# Side-chain preferences of a minibinder against archease

The target was the protein archease from Candidatus Bipolaricaulota.

Target sequence: MMPYEILEHEADAGVRGIGSSLEEAFCEAARGMFSLMVDLEEVRPERAVPVAVEAETLEVLFVSWLGELLALRDLEGMVFSQFEVKIKKADGGWALEGKAYGEPLDPARHKPAVEVKAATYYGVKVGKDDGRYIAQCVVDL

Starting binder sequence: MKKKTFEERYEEFEEELEKEYEFLEEKIAEVLEKNPGDDEKAFLIILSYIDQFITKVRYLLKKLLQ

Modelled complex:
């Protein structure tokens, strides 16, 4: 007789940015996401790539922010280690303008690990928690 | 160096778009297979891949239209 087993396989990760501002939380979440993929300490912030997104809610803005970074990673062949954003309330929602700083992927130096395939709406939360801002979601590996 | 013609860029656009669509199809099937019985989770993840596809198509269009 064989009992059934349900195994939780290695699947997805949660990323959470925490900061004294919403902008800081978004930047730290992006750092967390890239830390899953590469050795961040080895990623030189030599080239800036602009990012702009708009959304109706902060939650969608956050997932869109991370999604743009992944698209730029794919299109530019880059990895990023530092970020700047400004977030403003706009008519009908929110706007983000920012920059991602990094360099072309160097497999020997950056030691790539898992690939993040998408930032997802699953588990998304953006807001203030215990006096600090948080921004989090599940990323699909 | 000689710039690519619009026709050459359009052929590249079509090839890259087809590749992105095939990726989306594969991810949808994979997400459904990985999450049997959890329709809400599968829906949210699939929506995320649909948005990612649209983002990539937008960048492909910018490249085509310069």
């Amino acid at each position: 007789m064989m009992p059934y087993e349900i195994l939780e396989h290695e699947a997805d990760a949660g990323v959470r940015g925490i900061g004294s501002s919403l902008e800081e939380a978004f930047c730290e979440a992006a750092r967390g996401m890239f830390s899953l993929m590469v050795d961040l300490e080895e990623v030189r912030p030599e080239r800036a790539v602009p990012v702009a997104v708009e959304a109706e809610t902060l939650e969608v803005l956050f997932v869109s922010w991370l999604g743009e970074l992944l698209a730029l990673r794919d299109l530019e062949g880059m990895v990023f280690s530092q970020f700047e954003v400004k977030i403003k309330k706009a008519d009908g929602g929110w706007a983000l303008e920012g920059k991602a700083y990094g360099e072309p992927l160097d497999p020997a130096r950056h030691k790539p690990a898992v690939e993040v395939k998408a930032a997802t709406y699953y588990g998304v939360k953006v807001g203030k928690d215990d006096g600090r801002y948080i921004a989090q979601c599940v990323v699909d590996l | 160096m000689k710039k690519k013609t619009f026709e050459e860029r359009y052929e590249e656009f079509e090839e890259e778009l087809e590749k992105e669509y095939e990726f989306l199809e594969e991810k949808i099937a994979e997400v459904l297979e990985k999450n049997p019985g959890d329709d809400e989770k599968a829906f949210l993840i699939i929506l995320s891949y649909i948005d990612q596809f649209i983002t990539k198509v937008r960048y492909l269009l910018k490249k085509l239209l310069q």

Nothing was tested at the bench; all structures and effects on binding were predicted by a model.

## The central face of helix 2

The first candidate, Ser48Ile/Asp51Tyr, was predicted to be neutral. In the starting binder, both of these helix 2 residues hydrogen-bonded to target Tyr121, the serine to its backbone. The mutant adopted a different pose, with Ile48 against target Ala71 and Asp74, and Tyr51 resting on target Ala118 and hydrogen-bonding to Asp140. This arrangement offered no clear advantage, so the starting sequence remained the working design.

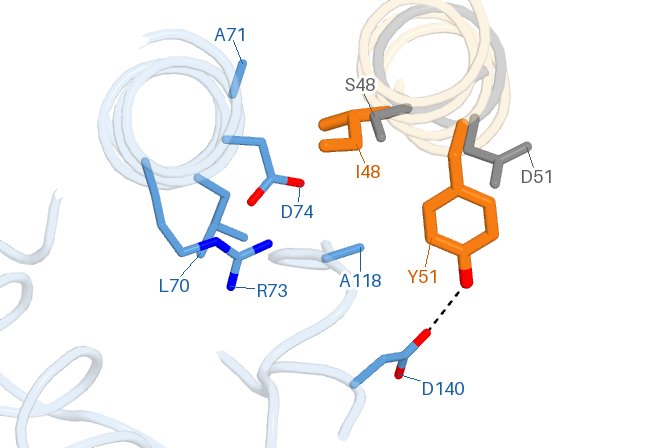
Ser48Ile/Asp51Tyr near target Ala71, Asp74, Ala118 and Asp140, with the old binder laid onto the new pose (old side chains gray, new ones orange, target residues blue). Each close-up shows one of several predicted models, with close polar atoms joined by dashes; only those that persist from model to model count as bonds in the text.

Glu12Asp/Glu25Met came out behind in the prediction. Neither helix 1 glutamate had held a steady contact with the target, yet the candidate could not be placed reliably. The contacts did not explain this result.

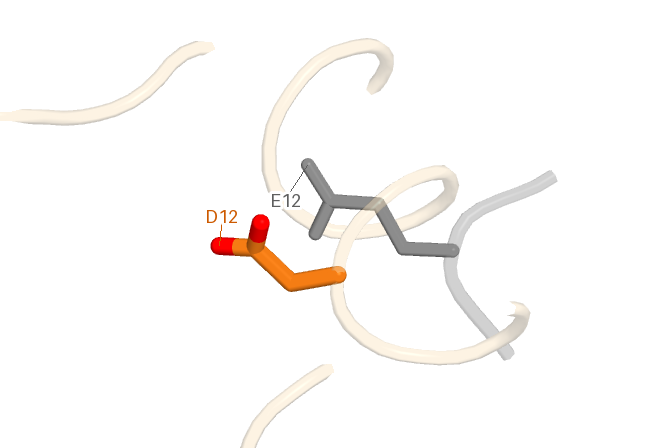
Glu12Asp, with no target residue near enough to be drawn.

Thr55Ile/Lys63Arg was computed to be favorable. Thr55 had only grazed target Glu68 and Ala71, whereas the larger, nonpolar isoleucine settled against target Gly67 and Glu68, plausibly filling space beside the glycine. Lys63 had lacked a steady partner, but arginine lay against target Leu75 and hydrogen-bonded to its backbone. Binder Gln52 also moved its hydrogen bond from the backbone of target Lys117 to that of Gly67. Either mutation could have supplied the gain, and both entered the working design.

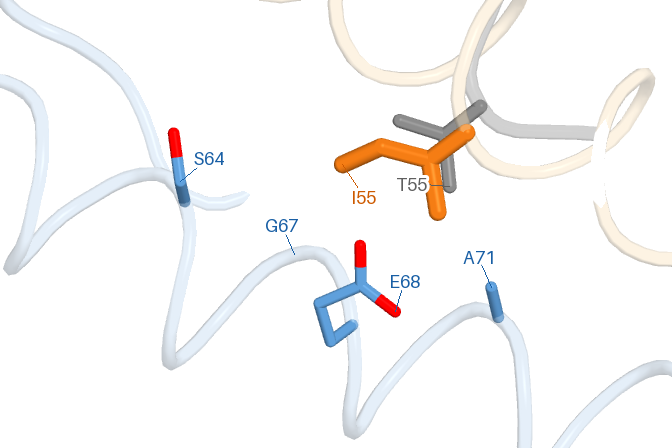
Thr55Ile beside target Ser64, Gly67, Glu68 and Ala71.

Lys34Thr/Leu47Glu/Gln52Asn/Arg58Asn was predicted to be strongly deleterious. The shorter Asn52 lost the hydrogen bond to target Gly67, and Asn58 gave up a salt bridge with target Glu68. Glu47 still lay against target Tyr121, but put a charge where leucine had offered a nonpolar surface. These changes probably mattered more than Thr34, which lost only a glancing contact with target His9.

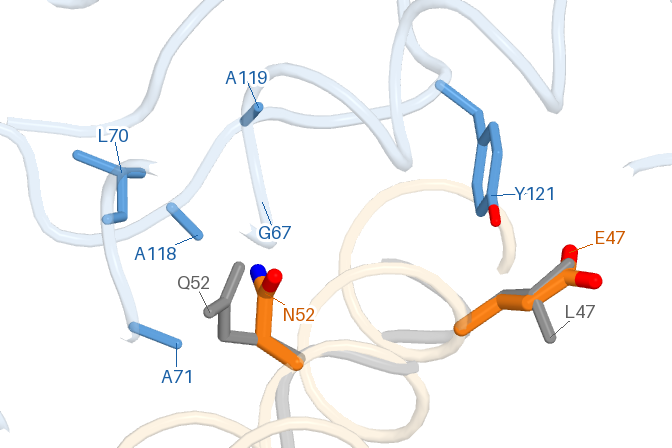
Gln52Asn and Leu47Glu with target Gly67, Ala118, Ala119 and Tyr121.

The prediction placed Gln52Asn/Tyr59Ile behind the working design. Asn52 again failed to bond to target Gly67. Tyr59 had hydrogen-bonded to target Glu68 and spread across Ala71, Leu72 and Leu75 of the same helix, while isoleucine reached only Leu75. A new contact between binder Lys56 and target Leu75 apparently did not compensate.

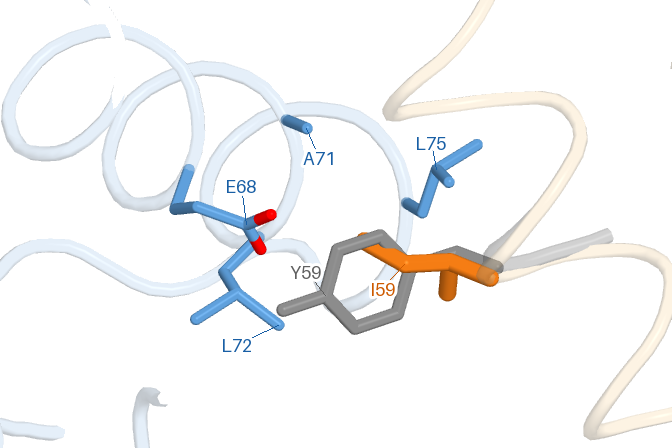
Tyr59Ile facing target Glu68, Ala71, Leu72 and Leu75.

## Target Lys117, Asp140 and the neighboring surface

Lys27Met/Tyr49His came out ahead in the prediction. On helix 1, position 27 exchanged a salt bridge with target Asp140 for methionine packing against target Lys117. His49 preserved the tyrosine's contacts with target Lys117, Ala118 and Asp140, including the hydrogen bond to the aspartate. New salt bridges joined binder Glu30 to target Lys117, and binder Lys34 to target Asp12 and Asp140. The benefit may have come from this reorganization of charge pairs, though neither mutation was isolated. Both were carried forward.

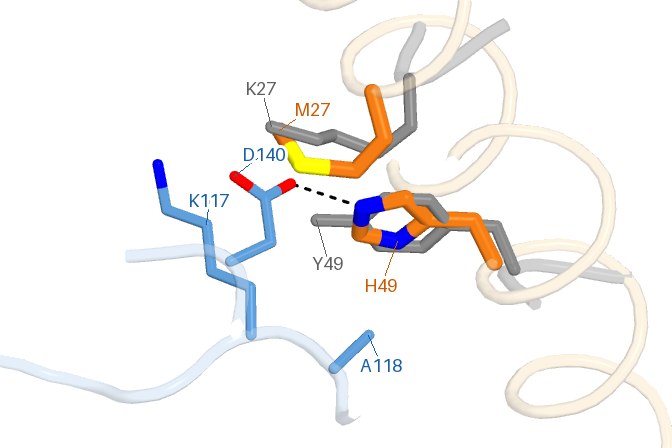
Lys27Met/Tyr49His around target Lys117, Ala118 and Asp140.

Glu30Asp/Lys41Tyr/His49Ser/Ile55Glu was computed to be highly unfavorable. No dependable pose emerged, leaving only the former contacts as a guide. Serine was probably too short to replace His49 at target Asp140, and Glu55 would have brought a negative charge beside target Glu68. The contacts of Glu30 with target Lys117 and Lys41 with target Tyr122 were also at risk.

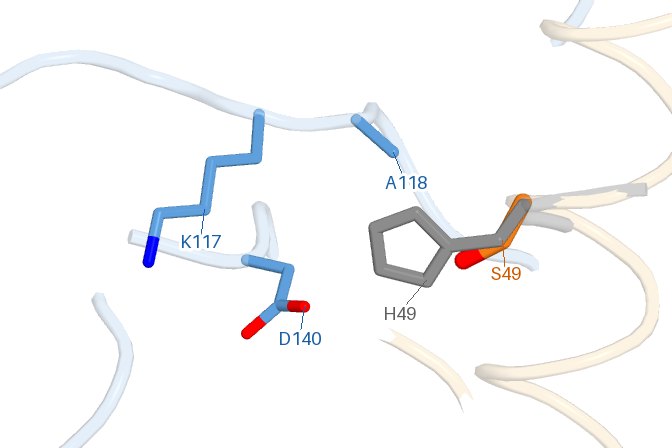
His49Ser laid onto the earlier design's pose, near target Lys117, Ala118 and Asp140.

Phe23Tyr/Leu44Pro/Ile45Leu/Ile55Val fell far behind in the prediction, and its position on the target was uncertain. Each original residue had provided packing: Phe23 against target Lys117, Leu44 against Tyr121 and Tyr122, Ile45 against Thr120, and Ile55 against Gly67 and Glu68. Proline, which interrupts helical hydrogen bonding, was a likely contributor, although its effect could not be separated from the others.

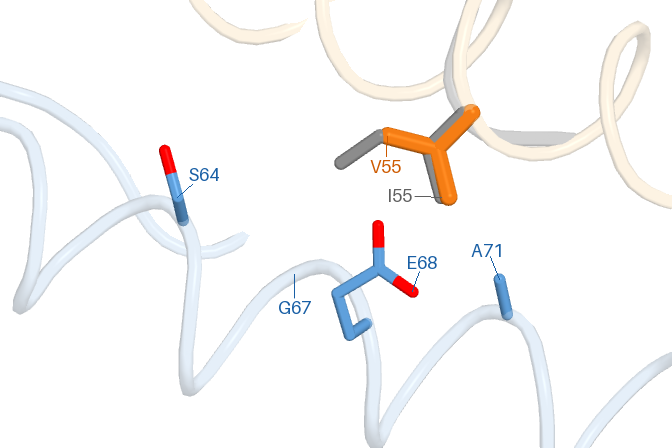
Ile55Val with target Ser64, Gly67, Glu68 and Ala71.

For Lys56Tyr/Arg63Lys, the computed effect was strongly unfavorable, and the model found no convincing complex. Lys56 had rested on target Ala71 and formed a salt bridge with target Asp74, which a neutral tyrosine could not reproduce. Because Arg63 only brushed target Leu75 in the working design, the mutation at 56 seemed the likelier cause.

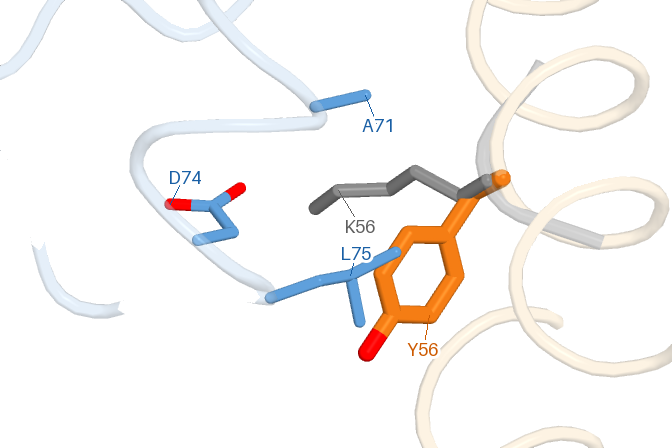
Lys56Tyr superimposed on the earlier design's pose, beside target Ala71, Asp74 and Leu75.

## The target's aspartates, tyrosine loop and helix

Lys34Tyr/Leu44Met was predicted to be deleterious. Tyr34 lay against target His9 but forfeited the lysine's salt bridges with target Asp12 and Asp140. Met44 kept contact with target Tyr122 while losing Tyr121. Binder Lys41 took over the pairing with target Asp12, apparently without making up for these losses.

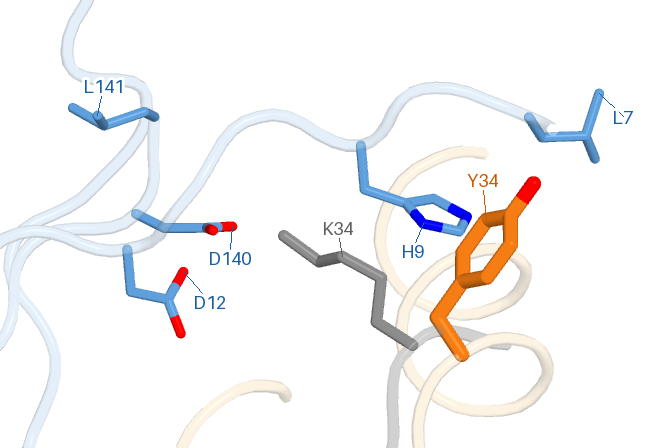
Lys34Tyr among target Leu7, His9, Asp12, Asp140 and Leu141.

With Lys41Gln/Ser48Asp/Gln52Ile/Ile55Asn, the binder came out far behind in the prediction and had no reliable pose. Asp48 would have crowded a charge into the serine's place against target Thr120 and Tyr121. Beside target Gly67, Ile52 removed a hydrogen-bonding side chain, while Asn55 made a nonpolar contact polar. Any of these might have contributed, as might replacing Lys41 next to target Tyr122.

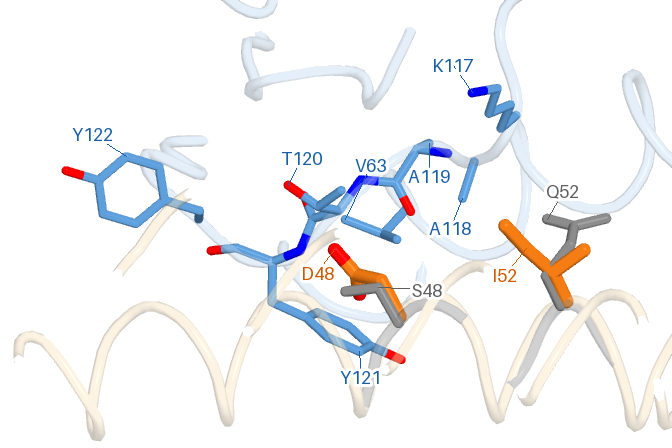
Ser48Asp and Gln52Ile laid onto the earlier design's pose, with target Val63 and Lys117 through Tyr122.

Lys34Gln/His49Val/Gln52Phe/Arg63Ile was computed to be very unfavorable, and its binding mode remained unresolved. Besides altering the light contact of Arg63 with target Leu75, it removed the charge that paired Lys34 with the target's aspartates and the groups through which His49 and Gln52 bonded to target Asp140 and Gly67. The combined loss of polar anchors offered a plausible explanation.

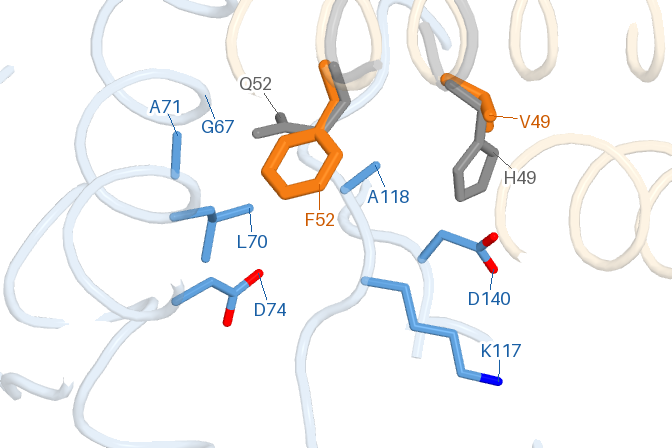
Gln52Phe and His49Val overlaid on the earlier design's pose, near target Gly67, Ala71, Lys117 and Asp140.

The prediction for Lys34Val/Lys41Ile was unfavorable. Ile41 maintained contact with target Tyr122, and Val34 met target His9, but the salt bridges to target Asp12 and Asp140 disappeared. Nonpolar packing seemed a poor substitute for positive charge at this acidic patch.

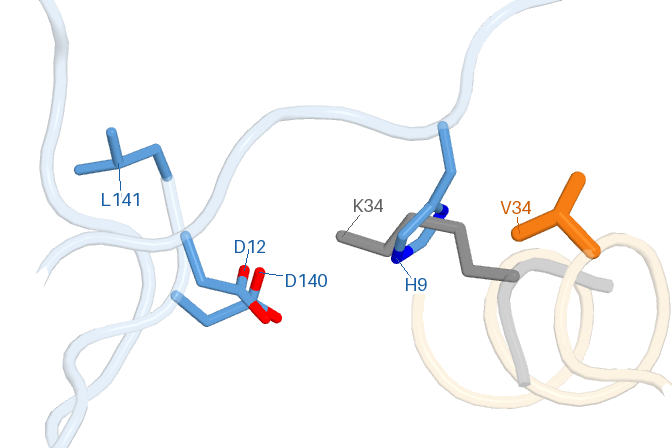
Lys34Val near target His9, Asp12, Asp140 and Leu141.

Lys34Tyr/Leu44Gln/Ile45Leu/Tyr59Phe was predicted to be severely deleterious. Tyr34 found no steady partner, Gln44 only skimmed target Tyr121 and Tyr122, and binder Leu47 came away from target Tyr121. Phe59 preserved the ring's packing but lacked the hydroxyl that had bonded to target Glu68. Leu45 still met target Thr120, and binder Lys41 gained a salt bridge to target Asp12. The penalty probably reflected losses accumulated across the interface.

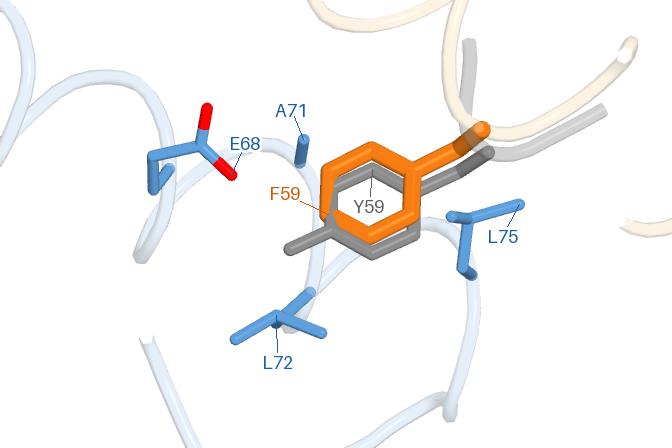
Tyr59Phe against target Glu68, Ala71, Leu72 and Leu75.

Met27Lys/Lys34Asn/Leu44Glu/Lys56Tyr came out far behind in the prediction and could not be positioned with confidence. It removed the lysines paired with target Asp12, Asp140 and Asp74. It also put a like charge where Met27 had met target Lys117, and a carboxylate where Leu44 had met the target's tyrosines. Poorer charge complementarity was a reasonable inference.

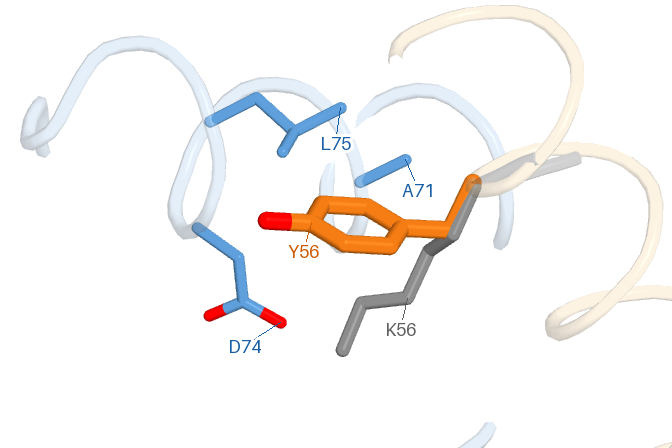
Lys56Tyr laid onto the earlier design's pose, with target Ala71, Asp74 and Leu75.

Ala29Glu/Lys34Arg/Ala42Ile/Leu60Tyr was predicted to be beneficial. Arg34 kept the salt bridge to target Asp140 and added packing against target Ala11, while binder Lys41 took up target Asp12. Tyr60 rested on target Leu75, which leucine had scarcely reached. Positions 29 and 42 made no steady target contact before or after, and binder Glu30 lost its bridge to target Lys117. The contacts pointed to Arg34 and Tyr60 without isolating either, and all four mutations joined the working design.

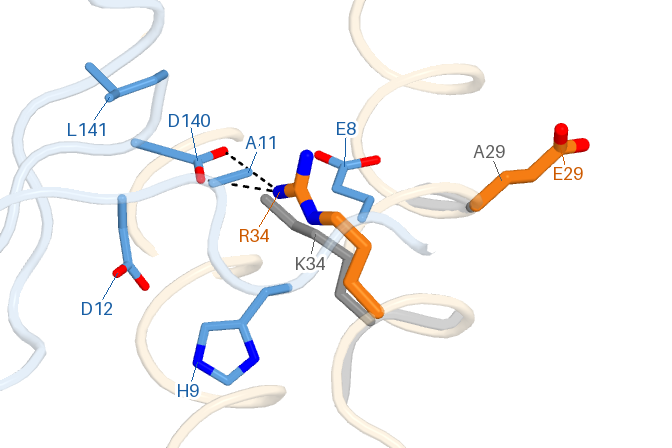
Lys34Arg and Ala29Glu, with target His9, Ala11, Asp12 and Asp140.

## The interface as a whole

The best design combined Thr55Ile/Lys63Arg, Lys27Met/Tyr49His and Ala29Glu/Lys34Arg/Ala42Ile/Leu60Tyr. It came out far ahead of the starting binder in the prediction, with a confidently modelled interface.

Final binder sequence: MKKKTFEERYEEFEEELEKEYEFLEEMIEEVLERNPGDDEKIFLIILSHIDQFIIKVRYYLKRLLQ

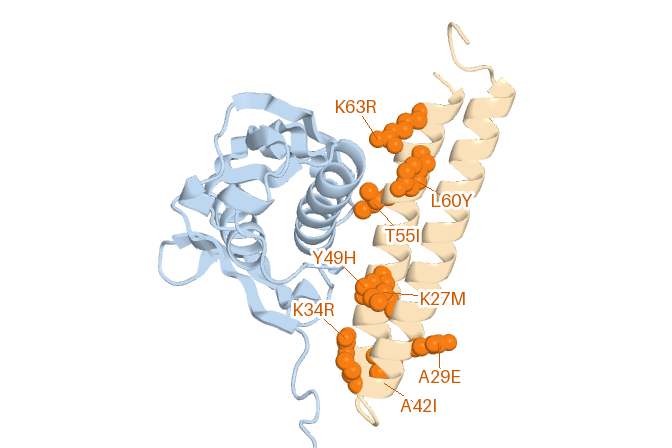
The final complex, with the target pale blue, the binder pale orange and side chains that differ from the start as orange spheres.

The predictions favored a binder whose second helix carried most of the interface, although mutations always came in groups and individual preferences remained inferences. Along the target helix, they favored a glutamine at binder position 52, long enough to reach the target Gly67 backbone, isoleucine at 55, and positive side chains at 56 and 58 opposite target Asp74 and Glu68. Binder Tyr59 combined broad packing with a hydrogen bond, and Tyr60 and Arg63 joined it around target Leu75.

At the target loop from Thr120 to Tyr122, the preferred surface was aliphatic at binder positions 44, 45 and 47. Binder Ser48 and Asp51 supplied hydrogen bonds there, though replacing both gave a comparable prediction in another pose. Target Lys117 was met by binder Phe23 and Met27, while target Asp12 and Asp140 were best matched by positive residues at 34 and 41 and a hydrogen-bonding ring at 49.

The predictions disfavored candidates that removed positive charge from 34, 56 or 58, shortened Gln52 or made it nonpolar, made 44, 47 or 55 polar, or placed proline within helix 2.